The binder covered a surface of loops and neighbouring strands on a cupin type-2 domain-containing protein from Alphaproteobacteria. All structures and effects on binding described here were computed, and none was measured.

Target sequence: MPKLDLAAIPQTNATGYPAPFDAPVQGRWYRRLAPAAGMTQLKASHVVLKPGAWSSQRHWHRDIDELLVMVSGEAVLVDDAGEQVIHPGDIIAWPAGVENGHHLQNRSDEDCVFVVAAAGDYESDGGEYPDIDMVFDPDGYARKDGTRYETDRIP

Starting binder sequence: GAGELSPEEREEIAEEAVERGIEYMQKNVPDDAPPAEVRKYARGIARQVLAEYLRANGLEVEYDEDFEEVLDFLTERVYREFMRRGR

The two are predicted to dock like this:
Amino acid sequence: MPKLDLAAIPQTNATGYPAPFDAPVQGRWYRRLAPAAGMTQLKASHVVLKPGAWSSQRHWHRDIDELLVMVSGEAVLVDDAGEQVIHPGDIIAWPAGVENGHHLQNRSDEDCVFVVAAAGDYESDGGEYPDIDMVFDPDGYARKDGTRYETDRIP
Amino acid sequence: GAGELSPEEREEIAEEAVERGIEYMQKNVPDDAPPAEVRKYARGIARQVLAEYLRANGLEVEYDEDFEEVLDFLTERVYREFMRRGR
Repeated sequence: MPKLDLAAIPQTNATGYPAPFDAPVQGRWYRRLAPAAGMTQLKASHVVLKPGAWSSQRHWHRDIDELLVMVSGEAVLVDDAGEQVIHPGDIIAWPAGVENGHHLQNRSDEDCVFVVAAAGDYESDGGEYPDIDMVFDPDGYARKDGTRYETDRIP
Repeated sequence: GAGELSPEEREEIAEEAVERGIEYMQKNVPDDAPPAEVRKYARGIARQVLAEYLRANGLEVEYDEDFEEVLDFLTERVYREFMRRGR
């Protein structure tokens, strides 16, 4: 059925960020829309940001295009140009390779909701987090001097 | 052990590992996790499925070179399917 039933799609707030960078995103809850619809060429998420939550650490992608549509509530877009409030119906696009670190913060006292779609080369992608000592590449997260963040996962 | 598995049995295990792996990974892998992190999750579930299969079929679970070879095959299969249709 082409109209997705959001209530039937599981939500998660999972993040791979090493501590302490995971704290601001604990209130980010998302549903994976692409696999729910059987889509393999496009990634898409329905995202709820609880009051105070961030969409991510502020970052840019080398090899991924992103397109975001604000659905309800409001959030603050933070990037190299500063801060601006994003309202329902607003659309934001971030082309791959543009080194303008970005994210949304919900500074209101209510949930905000957006849909984000993304496409590109996930196998080769990398990028940088301008506000913190972190970069990412296919091998994971690293400090800007190249040393890796350790993980707790055992194989 | 795992060295006794036929190509057909390896495919059967791979199908199970993919189905269980995608379900598990959709709940637990962040949507922007780097490939290496995604592979760690894929390996974990593939290892579990392989060991269960061996036990269920009366084969010893030995973590030897043959086990690692099959595990590598299963891991890549789970990883590729998750990246294609699970993420």

At the start, the binder's first helix and the following loop formed backbone hydrogen bonds with target Y30 and R32. The beginning of its second helix lay against target P138 to Y141, and its third helix reached target E123. Each mutant was made from, and compared with, the best design so far; mutations always refer to the binder.

The V29→L mutant ranked higher and was carried forward. Both residues bonded to target R32 through the loop backbone, while elsewhere binder E37 gained a salt bridge with target R153 and binder P34 lost touch with target Y141. The larger side chain may have helped indirectly, by adjusting how the loop sat.

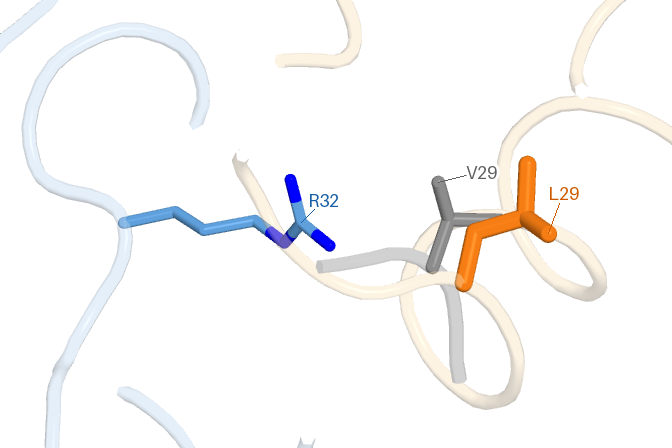
V29→L beside target R32, with the old side chain gray, the new one orange and target residues blue. The close-ups each come from a single predicted structure, whose polar contacts are dashed; a bond that most other predictions lack is treated as absent in the text.

D32→E left predicted binding about the same. The longer acid in this loop exchanged a hydrogen bond to target Y141 for a salt bridge with target R28, apparently an even trade, and was not kept.

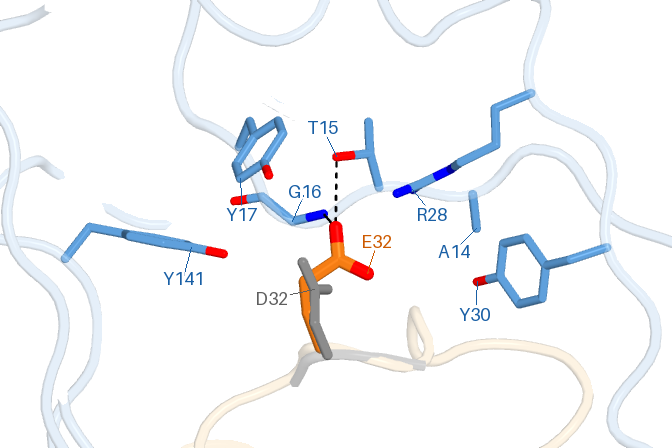
D32→E with target Y17, R28, Y30 and Y141.

Together, D31→E and R87→D were predicted to diminish binding greatly. Binder D31 had paired with target R28 and both bonded to and leaned against target Y30, while the terminal R87 had rested on target K43. The mutant could not be placed reliably on the target, so neither the cause nor the mutation responsible could be identified.

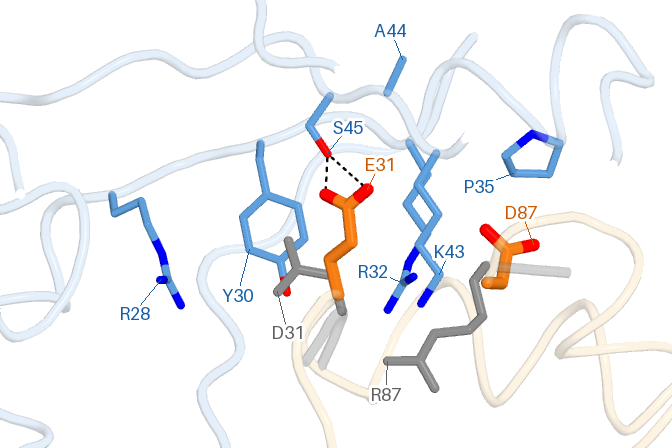
D31→E and R87→D with target R28, Y30, R32 and K43.

Combining D32→E with E37→Q made no appreciable difference to the ranking. Binder E32 again paired with target R28, whereas the neutral Q37, in the second helix, gave up the salt bridge to target R153 and only grazed target G16. Binder D31 shifted its backbone bond from target Y30 to K43. Gains and losses may have balanced.

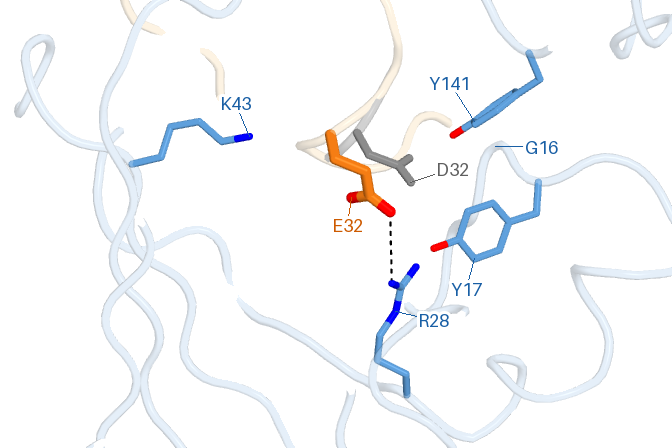
D32→E with target G16, Y17, R28, K43 and Y141.

The mutant carrying D31→G and E37→Y was expected to bind about as well as the best design so far. Glycine kept the backbone bond to target Y30, but the salt bridges to target R28 and R153 both disappeared. The new tyrosine lay against target G16, G140, Y141 and T151, and this broad contact may have compensated.

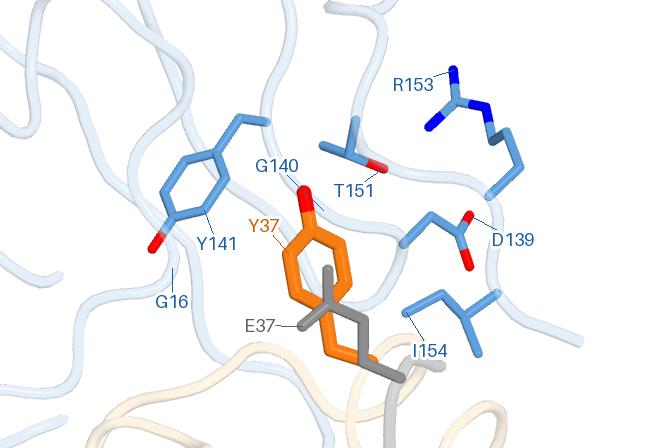
E37→Y with target G16, G140, Y141, T151 and R153.

Y41→F had little effect on predicted binding. Without its hydroxyl, this ring in the second helix still met target P155 and touched target R153 in place of I154, suggesting that the hydroxyl contributed little.

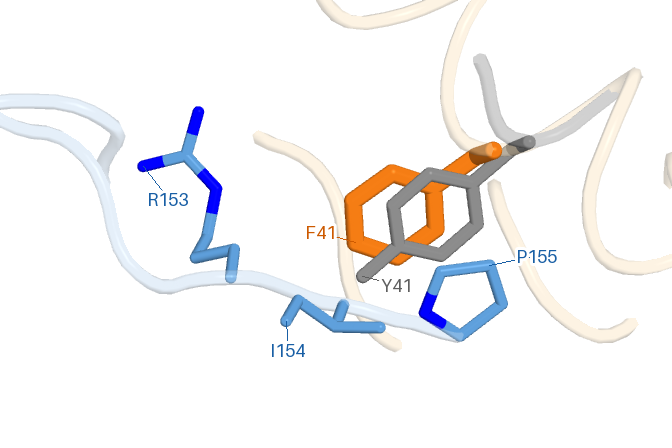
Y41→F with target R153, I154 and P155.

The F82→Y mutant also ranked level. The added hydroxyl turned a glancing contact between the third helix and target R32 into a hydrogen bond, which may have been worth little more than the bonds to water it replaced.

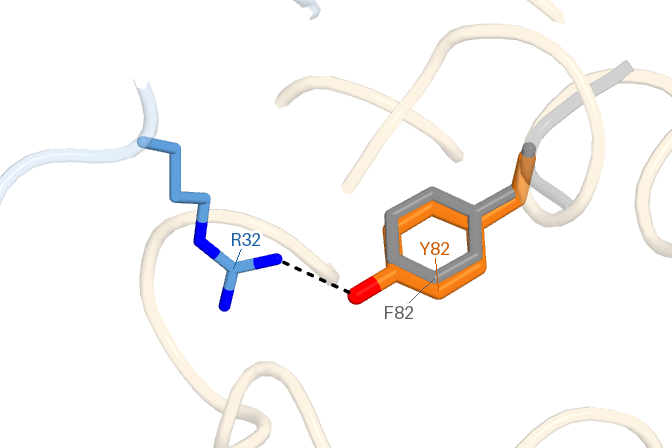
F82→Y beside target R32.

With P30→R and A36→I, the design was predicted to bind more weakly. Binder P30 had lain along target A14, T15 and G16, whereas arginine met target T15 and Y17. Isoleucine preserved the backbone bond to target P138 and added side-chain contact there, but the binder lost its E37 salt bridge to target R153 and its Y41 contact with target P155. Either bulkier residue could have displaced the second helix.

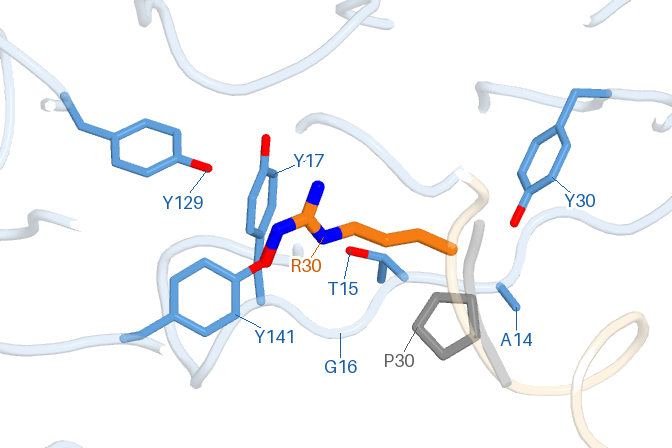
P30→R with target A14, T15, G16 and Y17.

Y24→E paired with M83→R ranked far lower, and no dependable bound arrangement emerged. Binder Y24, in the first helix, had only brushed target P155, and M83, in the third, had bonded to target K43 through its backbone. Replacing two largely hydrophobic side chains with charges may have disturbed the binder's own core, though their separate effects were unknown.

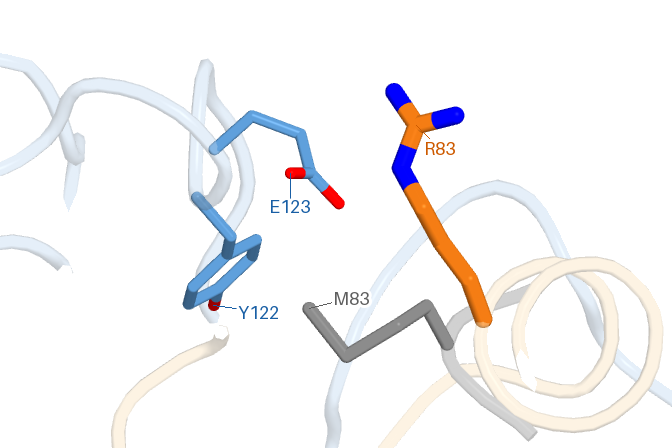
M83→R with target Y122 and E123.

The L29→P and E37→R mutant was expected to be a much weaker binder, and its position on the target was likewise uncertain. Proline could have distorted the backbone that bonded to target R32, and arginine put a positive charge where an acid had paired with target R153. Since earlier mutants had tolerated losing that salt bridge, its absence alone was an unlikely explanation.

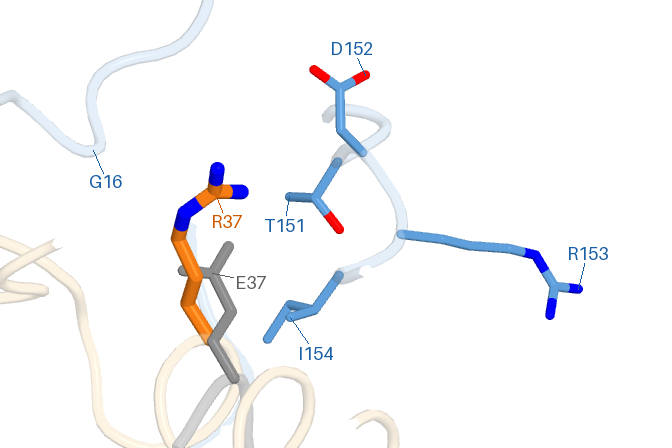
E37→R with target G16, T151, R153 and I154.

P30→G was predicted to boost binding and joined V29→L in the best design so far. Glycine made only light contact with target A14 to G16, Y30 and R32. However, binder D31 gained a backbone bond and close contact with target K43, and binder P34 returned to target Y141, although binder R87 left target K43. A smaller, more flexible residue probably let the loop settle more favorably.

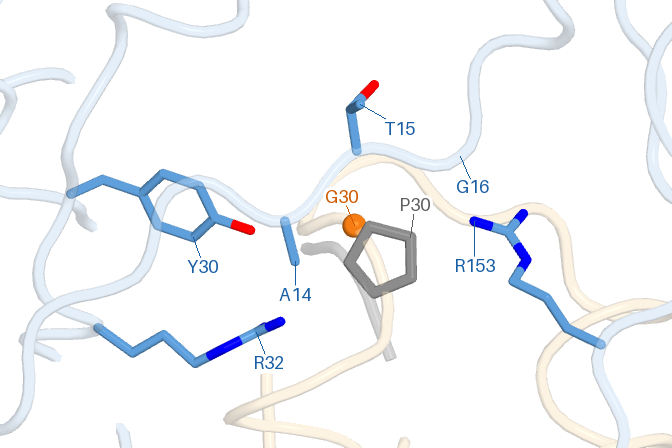
P30→G with target A14, T15, G16, Y30 and R32.

Y41→R neither raised nor lowered the ranking appreciably. The tyrosine now only skimmed target R153, and arginine lay against target I154 instead, consistent with a tolerant position at the edge of the interface.

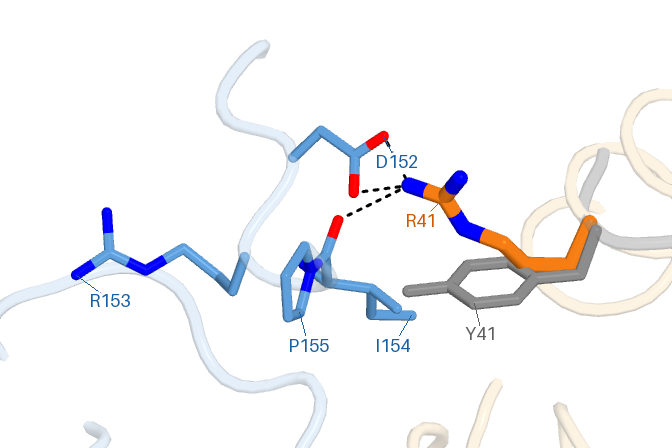
Y41→R with target R153, I154 and P155.

Predicted binding was also essentially unchanged by E37→V with R47→K. Binder E37 no longer held its salt bridge in the best design so far, so valine merely swapped a faint contact with target G16 for faint ones with target G140 and T151. Neither basic residue at binder position 47, further along the second helix, engaged the target steadily.

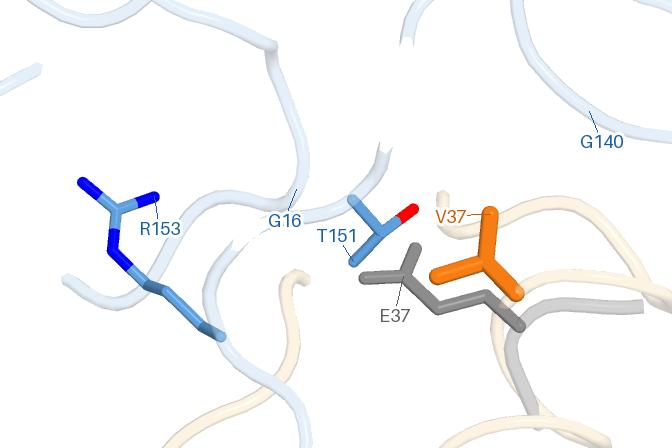
E37→V with target G16, G140, T151 and R153.

The P34→Y mutant held about the same rank. Tyrosine extended this loop residue's contact from target G140 and Y141 to include P138 and D139. The extra coverage brought no evident benefit, perhaps because proline's rigidity was lost.

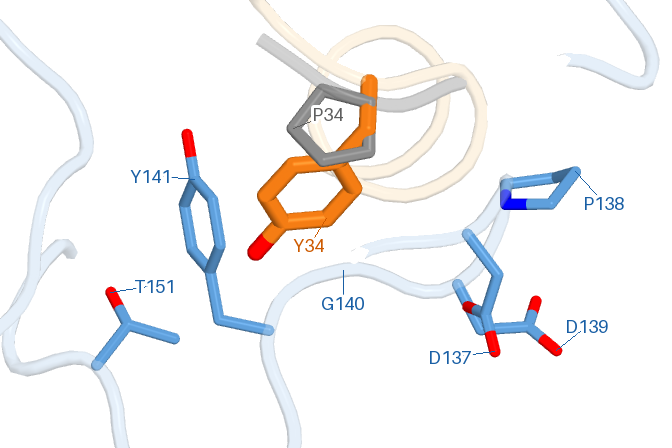
P34→Y with target P138, D139, G140 and Y141.

Reversing a charge in the third helix, R80→E, scarcely altered expected binding. The salt bridge to target E123 vanished and glutamate found no lasting partner, implying that this ion pair was dispensable.

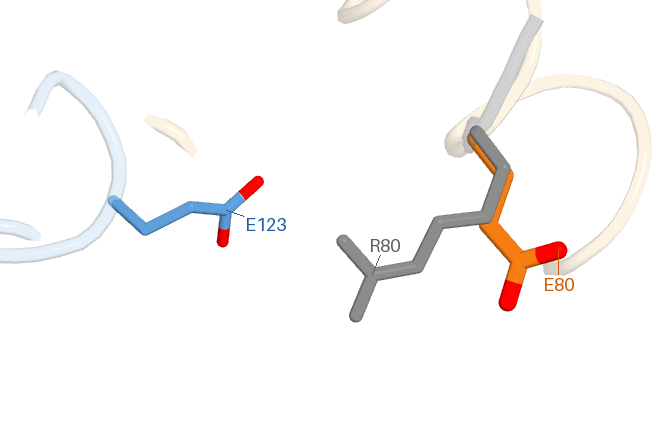
R80→E beside target E123.

A36→G produced a comparable ranking as well. Near the start of the second helix, glycine lost alanine's contact with target D139 but retained the backbone-to-backbone bond with target P138. Several hydrogen bonds rearranged elsewhere, and the methyl group appeared to be expendable.

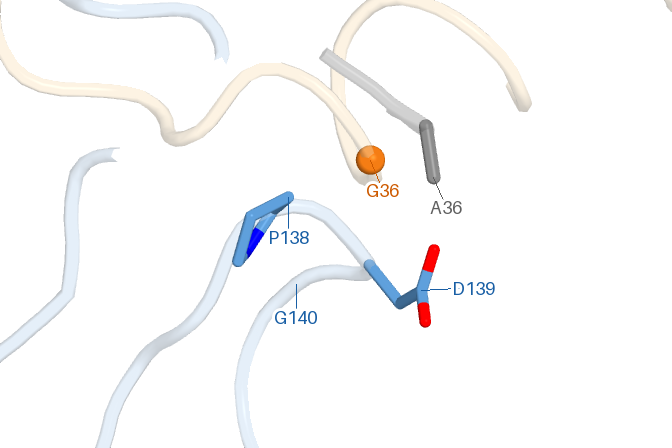
A36→G with target P138, D139 and G140.

The D32→E and E37→D mutant was predicted to bind more tightly, and both mutations were retained. The contacts did not readily explain this: binder E32 approached the like-charged target E66, D37 only grazed target Y141 and T151, and the one gain elsewhere was a backbone bond from binder R87 to target R32. D32→E alone had been neutral before P30→G was adopted, so the benefit could have come from E37→D, the pair, or the altered loop.

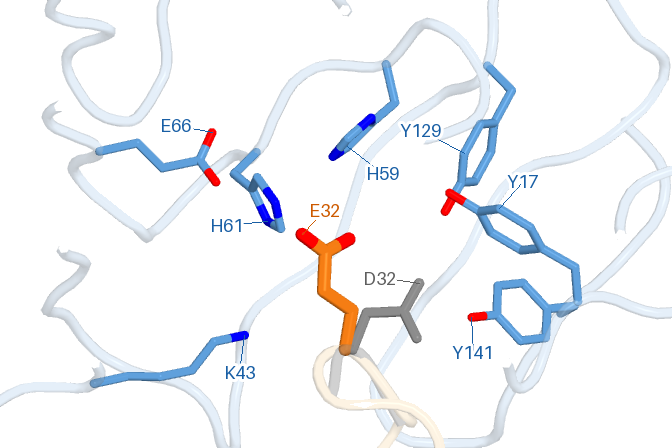
D32→E with target K43, H59, H61, E66 and Y141.

P35→E ranked much lower. The binder's proline had capped the second helix and nestled against target E123 and P138; glutamate lost the P138 contact and brought a negative charge next to E123. The binder also lost its D31 salt bridge to target R28 and its Y79 hydrogen bond to target E123, despite new bonds from E32 to target T15 and G16. Repulsion and the loss of a rigid ring probably unsettled the interface.

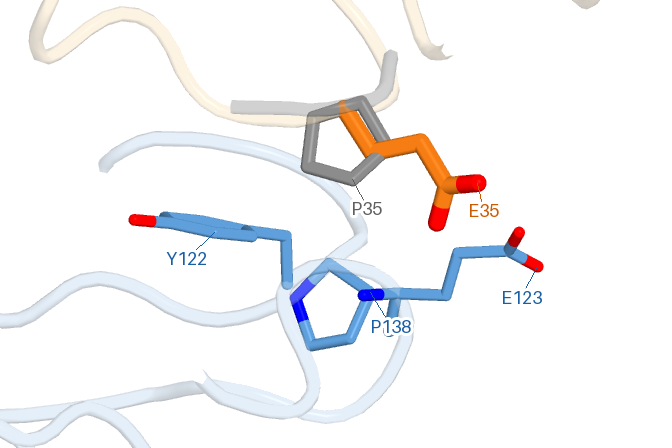
P35→E with target Y122, E123 and P138.

The best design overall carried V29→L, P30→G, D32→E and E37→D. It ranked far higher than the starting binder, and its interface was predicted with confidence.

Final binder sequence: GAGELSPEEREEIAEEAVERGIEYMQKNLGDEAPPADVRKYARGIARQVLAEYLRANGLEVEYDEDFEEVLDFLTERVYREFMRRGR

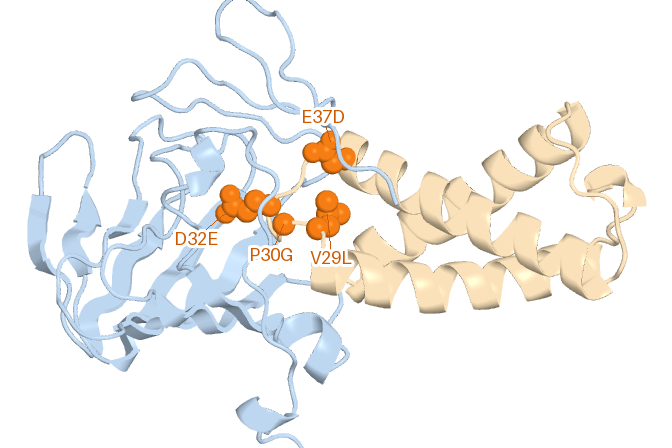
The final complex, with the target pale blue, the binder pale orange and side chains that differ from the start as orange spheres.

Against this target, the predictions favored an interface carried largely by backbone hydrogen bonds: from binder Q26, L29 and R87 to target R32, from binder D31 to target Y30 and K43, and from binder A36 to target P138. In the binder's loop, they favored leucine at 29 and glycine at 30, with glutamate at 32 accompanied by aspartate at 37. Proline was preferred to glutamate at binder position 35, beside target E123 and P138, and either alanine or glycine served at 36. Binder Y79 also bonded to target E123, but was never varied.

Binder positions 34, 41, 80 and 82 tolerated the replacements tried, and extra contacts there brought no predicted gain. The clearest thing to avoid was an acid at binder position 35, facing target E123. The predictions also disfavored, although only as pairs, bulky residues at binder positions 30 and 36, charges at 24 and 83, proline at 29 with arginine at 37, and glutamate at 31 with aspartate at 87.